Student: Which surface does this minibinder cover on its target, a heavy metal-binding domain-containing protein from an Alphaproteobacteria bacterium?
Target: MGAELIVPEDADVAGAVGAAAGSIRQRSTITVTQPSDGIFRVHLLNGPIDFNSMDAALKHAEDTACDDAKAKAEAAGARGIVLSSMRDVNIVQLPGDKELFIEAAIHGMATGTLR
Starting binder: QPYLDLSDYEVLDRYRQKGYIVYEIRLENGGIAYVVFRAEDEDYEVPATVYYYDPDDDSLRIEPNVRVRIN

Predicted complex (target, then binder):
């Protein structure tokens, strides 16, 4: 093991070293459903939370997914964490300009570096 | 678990959108319902969500996790 560590050949940690061009990526996904008209439910690990607005439910799910992903990245030792998110919202269009909200999967992603 | 047999109803329309199949059916009282399930789950019986449309107040009653028989 040289002082420079110019060739650490540790294949068994390929995930961390492969991400180590120095990065760690973590993801969390929060599901949103509509159990009844006018009620949108965000499914969290410690129980659901209901909202009377789709926008509010989606926003809360997004914030929570990002917070969860960030916490995972921090626990893995990541620094300089950058957050991103994606909403996969499934809506069916009906005749007469009506819509059915089916479900949404909200993804939070956290990317950071090991040093 | 709620159950619905499509053969008991007049099917007004069937279409596919974004990986979902929608059956529009006429209820015995003359009302309309929408039976929605994932296209990949299509079989003689599927887990679906049923949306009952009330034209008087333009609202939906939602019944998730319905066992729907398709003939």

Tutor: It covers the target's strands around N90 to L94 and K98 to E103, plus the loop around P35. All structures and binding outcomes here are computed, not measured. Each design edits the incumbent, the best binder so far.

Student: Do Y15H and I62V sacrifice binding strength?

Tutor: Yes, predicted strength drops. The shorter V62 keeps target P35 and S36 but loses Q34, while position 15 only grazes the target either way. Either edit could be responsible, and neither is kept.

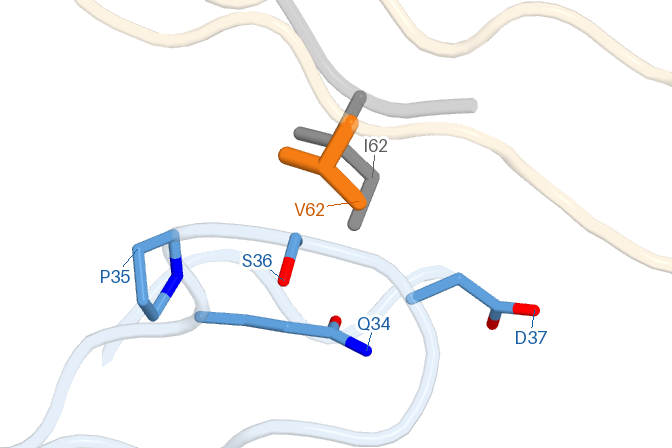
I62V beside target Q34, P35, S36 and D37, with the old side chain gray, the new one orange and the target blue. Dashes in these pictures mark polar contacts in a single prediction; only those that persist from model to model count as bonds in the text.

Student: Following T49I, how does the binder compare with the incumbent?

Tutor: It is predicted to bind better, so I49 stays. Threonine has no steady contact, whereas isoleucine brushes target I102, and binder P64 now rests on target P35. A larger, nonpolar side chain probably suits this greasy spot.

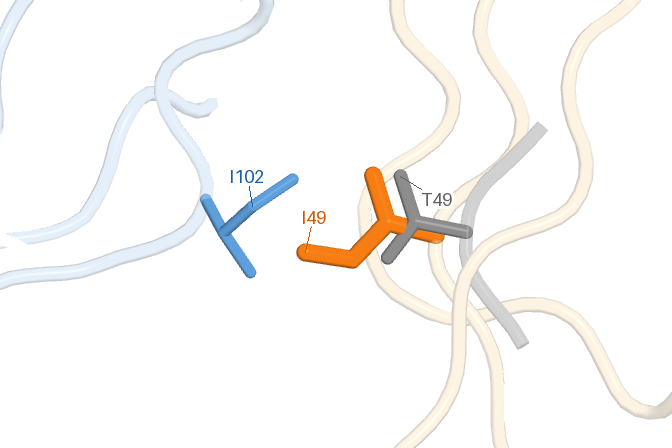
T49I beside target I102.

Student: Should I expect R16E, P47N and S59G to boost binding?

Tutor: Yes, a boost is predicted, and all three carry forward. Positions 16 and 47 have no steady contacts. G59 gives up serine's faint touch on target D37, where binder L60 now packs, but no single edit can be credited.

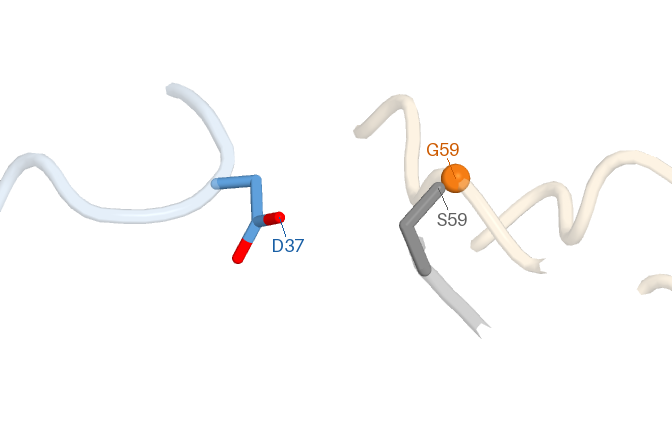
S59G beside target D37.

Student: Does Y51D sacrifice strength?

Tutor: No, predicted strength is roughly preserved, and the incumbent stays. Tyrosine packs against target L100 and I102 and hydrogen-bonds to the F101 backbone; aspartate retains only L100. Other contacts shift both ways, and gains such as binder Y15 bonding to the target's Q93 backbone may compensate.

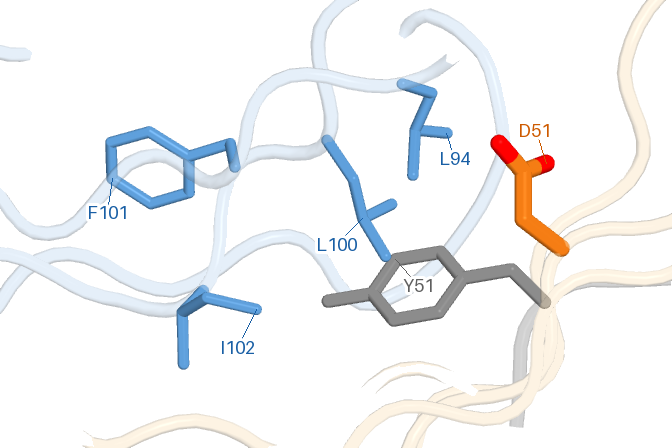
Y51D beside target L94, L100, F101 and I102.

Student: How does Y51W compare?

Tutor: Its predicted binding is far worse, so it is dropped. Tryptophan lies against target L94, K98 and L100, abandoning I102 and the F101 bond. Binder D58 loses its salt bridge to target K98. Aspartate incurs those losses too, so I suspect the ring's bulk.

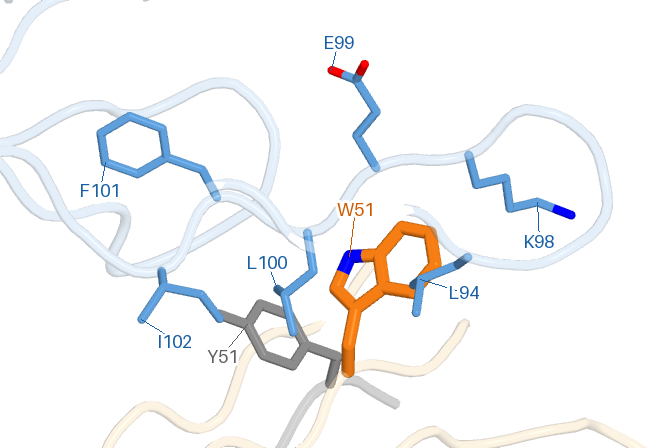
Y51W amid target L94, K98, L100 and I102.

Student: Should I expect a boost from R38A, D58E and I62M?

Tutor: No, expect a steep decline; none is kept. Binder R38 and D58 lose their salt bridges to target E103 and K98, although glutamate retains the charge. M62 adds target D37 as binder L60 leaves it. The blame cannot be divided here.

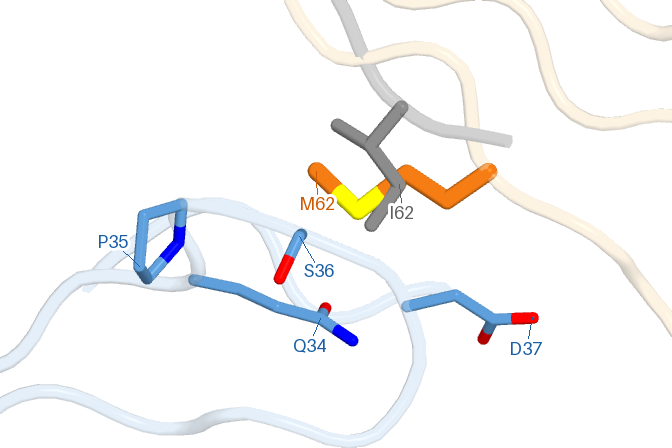
I62M beside the target loop from Q34 to D37.

Student: Do Y51W and L60Y together cost strength?

Tutor: Yes, predicted binding weakens, though less than with Y51W alone, and the incumbent stands. W51 again forfeits target I102 and F101, but now hydrogen-bonds to D37, perhaps softening the loss. Y60 merely skims target D37, which leucine packs against.

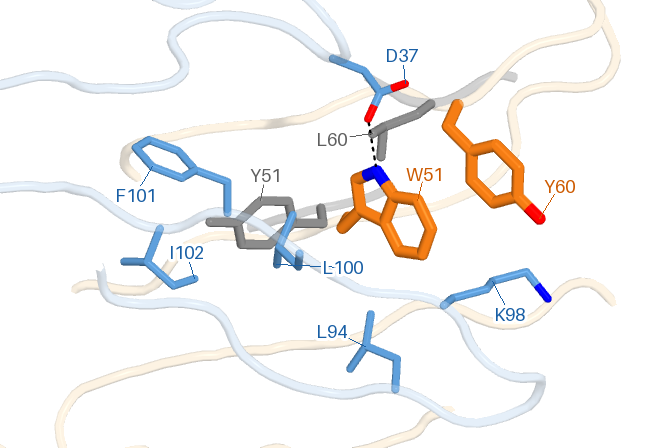
Y51W and L60Y near target D37, K98 and L100.

Student: Following D43E and V66A, how does binding compare?

Tutor: It is predicted to be better, and both edits stay. Neither position contacts the target steadily, before or after. Binder I49 settles against target I102, so the effect may be indirect.

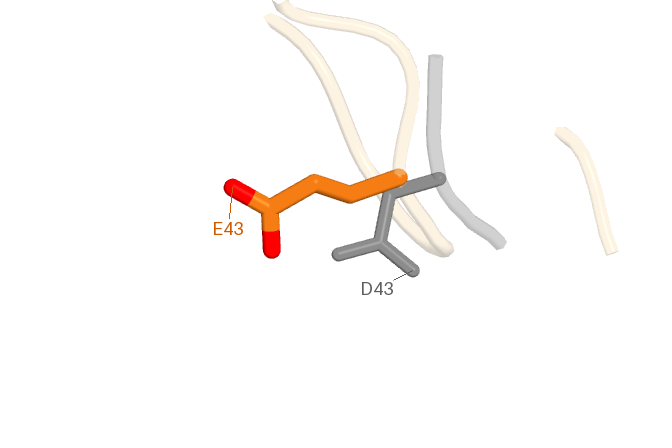
D43E, with no target residue close enough to draw.

Student: Should D13S boost binding?

Tutor: No, expect essentially no change, so the incumbent remains. Neither side chain has a steady target contact, which probably makes this charge dispensable.

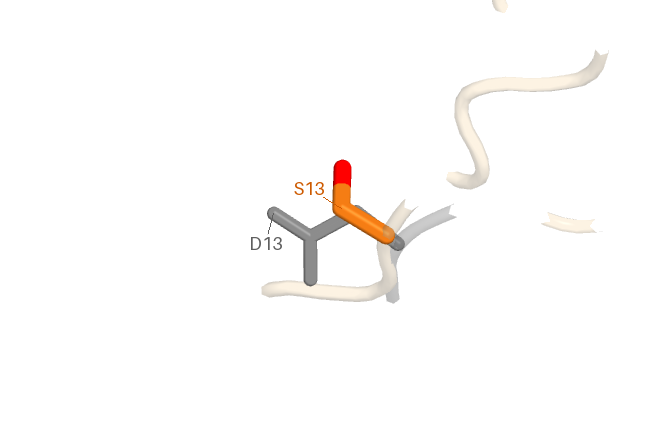
D13S, with no target residue near enough to show.

Student: Does I62M alone sacrifice strength?

Tutor: Yes, the predicted loss is large, and isoleucine stays. Methionine keeps target Q34 and S36 but misses P35, and binder I49 slips off target I102. A flexible, unbranched chain seems a poor substitute for isoleucine against this loop.

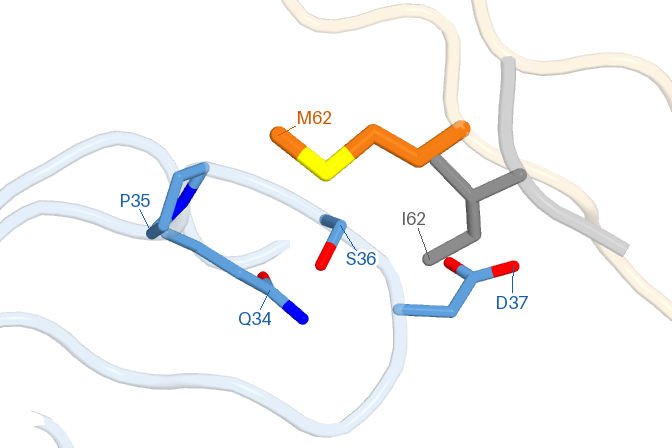
I62M near target Q34, P35, S36 and D37.

Student: How does the design with Y34R, R38I and L60R compare?

Tutor: It is predicted to bind far worse and is discarded. The edits replace a ring lying on target L94 and L100, a salt bridge to E103 and a leucine against D37. Charge may be unwelcome beside those target leucines, but the binder cannot be placed reliably, so its new contacts are unknown.

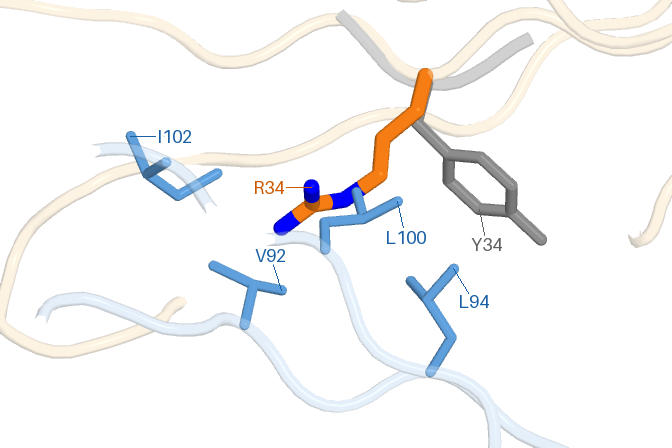
Y34R, laid onto the earlier design's pose, near target V92, L94, L100 and I102.

Student: Should I expect a boost from I49V?

Tutor: No, expect a decline, so I49 remains. Valine, one carbon smaller, loses steady contact with target I102. Like the original threonine, it is apparently too short.

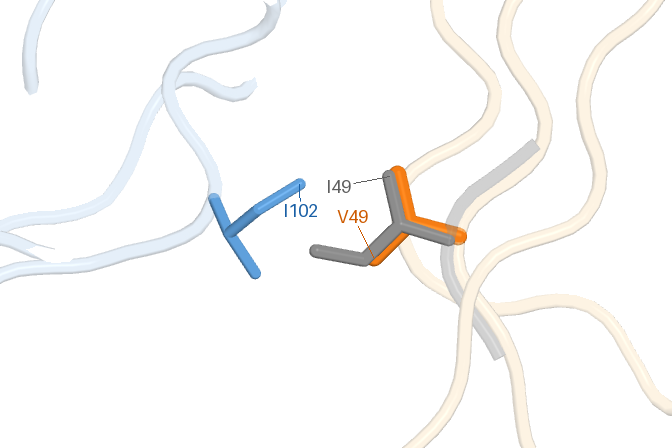
I49V beside target I102.

Student: Do I49A and I62F give up strength?

Tutor: Yes, heavily in the prediction, and both are dropped. A49 cannot reach target I102. F62 trades target P35 for D37 and L100, while binder Y34, Y51 and L60 each lose a contact. The ring may displace its neighbors, though the shortening at 49 could also contribute.

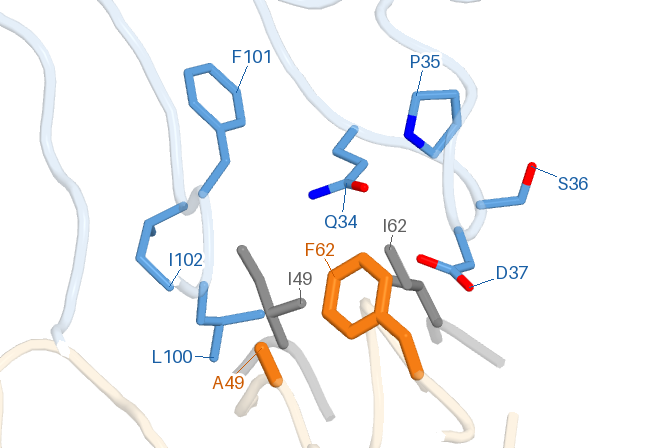
I49A and I62F near target Q34, S36, D37, L100 and I102.

Student: Following Y15V, Q17I and L60H, where does binding stand?

Tutor: It is predicted to be worse, so the incumbent holds. I17 keeps target V92 but loses Q93, including the backbone hydrogen bond, which its nonpolar side chain cannot supply. V15 loses tyrosine's light contacts, and H60 only brushes target D37. Any of these could matter.

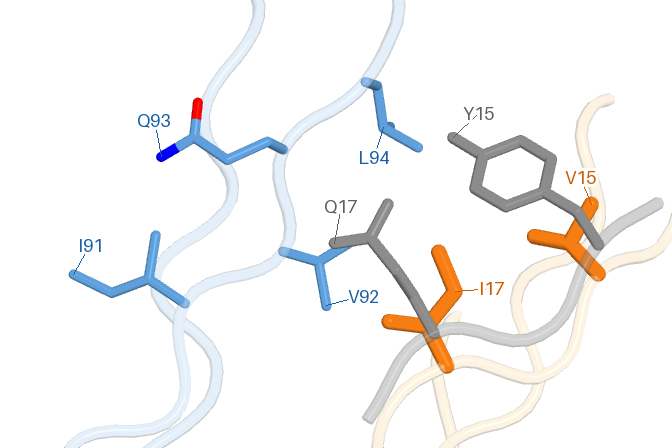
Q17I and Y15V beside target I91, V92, Q93 and L94.

Student: Should Y20Q and L60T boost binding?

Tutor: No, expect a sharp fall; neither is kept. Binder Y20 packs against target N90 and I102 and hydrogen-bonds to E103. Glutamine loses the bond and scarcely meets the other two, while T60 loosens from target D37. Both edits remove nonpolar surface, a plausible shared cause.

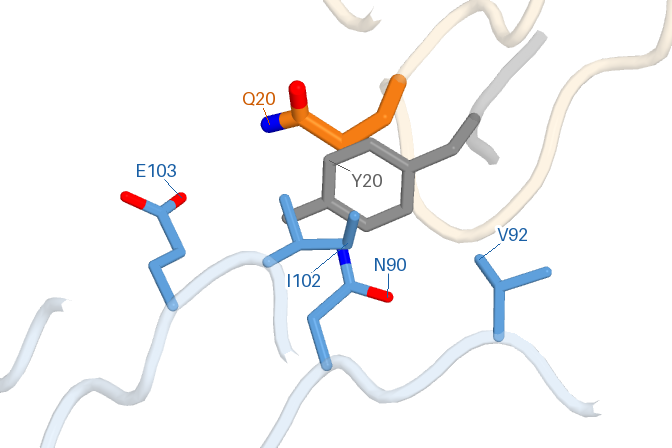
Y20Q amid target N90, V92, I102 and E103.

Student: Do K18Y, I49M and P64M sacrifice strength?

Tutor: Yes, the predicted loss is severe, and they are set aside. In the incumbent, K18 grazes target I91, I49 meets I102 and P64 rests on P35. The new design has no trustworthy modelled pose, so contacts cannot explain the result.

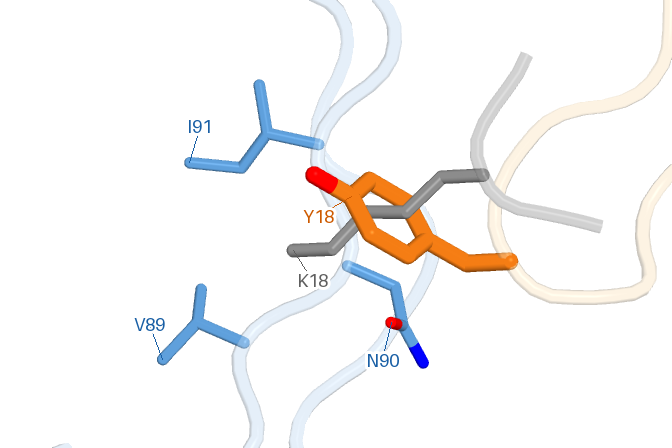
K18Y near target V89, N90 and I91.

Student: Following Y15F and Y53F, how does the binder compare?

Tutor: It is predicted to bind better, and both carry forward. F15 packs against target V92, which tyrosine only skims, and F53 adds target K98 to its L100 contact. Shedding hydroxyls may let the rings sit closer to nonpolar atoms, though neither edit is isolated.

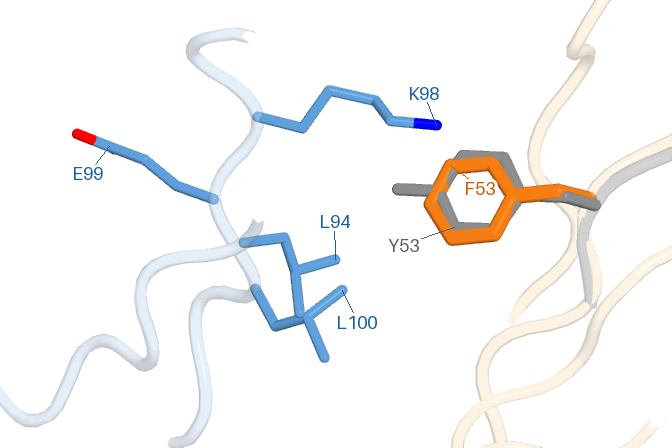
Y53F beside target L94, K98, E99 and L100.

Student: Should I expect a boost from Y51V and L60V?

Tutor: No, expect a decline, so both are dropped. V60 still meets target D37, while V51 keeps L100 but loses I102 and the F101 bond. Binder F15 and V22 also leave target V92. Since aspartate at 51 is tolerated, shrinking that residue may not be the whole explanation.

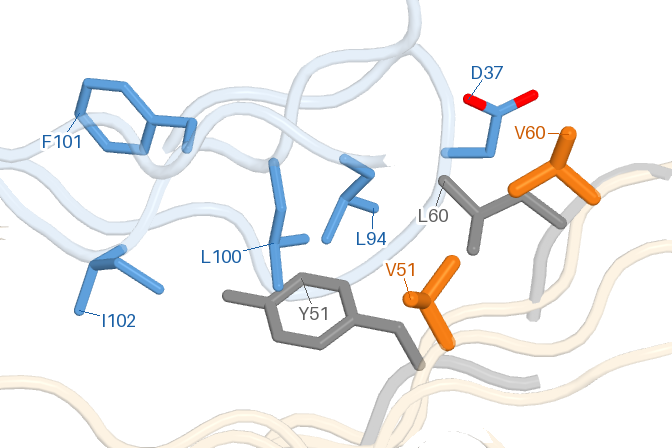
Y51V and L60V near target D37, L100, F101 and I102.

Student: Do K18N and L60S sacrifice strength?

Tutor: Yes, predicted strength falls greatly, and the incumbent stays. Position 18 shifts its hydrogen bond from the target's V89 backbone to that of I91, and S60 hardly reaches target D37. Lysine's length, leucine's bulk or both may be missed.

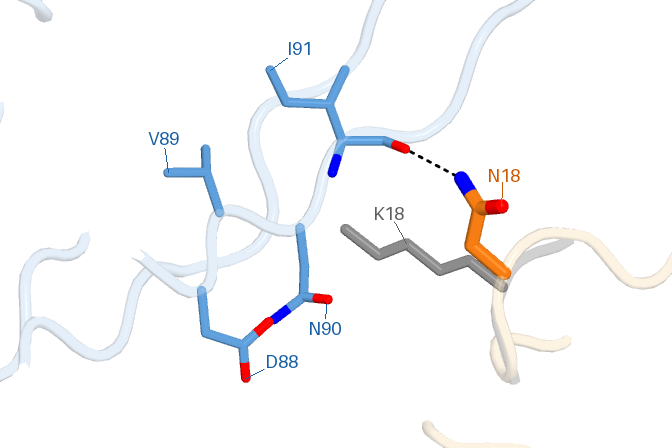
K18N beside target D88, V89, N90 and I91.

Student: Which design is best overall?

Tutor: The one carrying Y15F, R16E, D43E, P47N, T49I, Y53F, S59G and V66A. It has a confidently modelled interface and is predicted to bind far better than the start.
Final binder: QPYLDLSDYEVLDRFEQKGYIVYEIRLENGGIAYVVFRAEDEEYEVNAIVYYFDPDDDGLRIEPNARVRIN

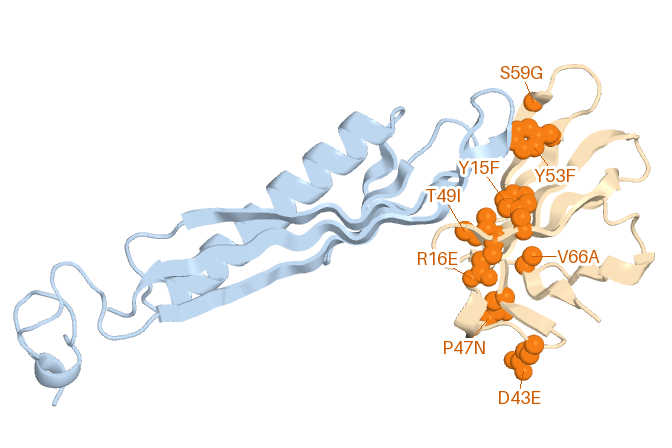
The final complex, with the target pale blue, the binder pale orange and side chains that differ from the start as orange spheres.

Student: What does this target want from a binder?

Tutor: The predictions favor nonpolar cover for target V92, L94, L100 and I102, supplied by binder F15, Y20, V22, Y34, V36, I49, Y51 and F53. The clearest preferences are isoleucine at binder 49, long enough to reach target I102, and at binder 62, against the Q34 to S36 loop. Binder L60 and P64 also meet that loop region.

Around this, the favored design keeps hydrogen bonds from binder Q17, K18 and Y51 to the target backbone and from Y20 to target E103, plus binder D58's salt bridge to target K98. Most of these are edited only in groups, so their individual value is uncertain, and Y51's bond appears dispensable.

The predictions argue against shortening binder 49, tryptophan at 51 and methionine at 62. More tentatively, they disfavor other replacements at 62, removing the rings at 20 and 34, and replacing L60.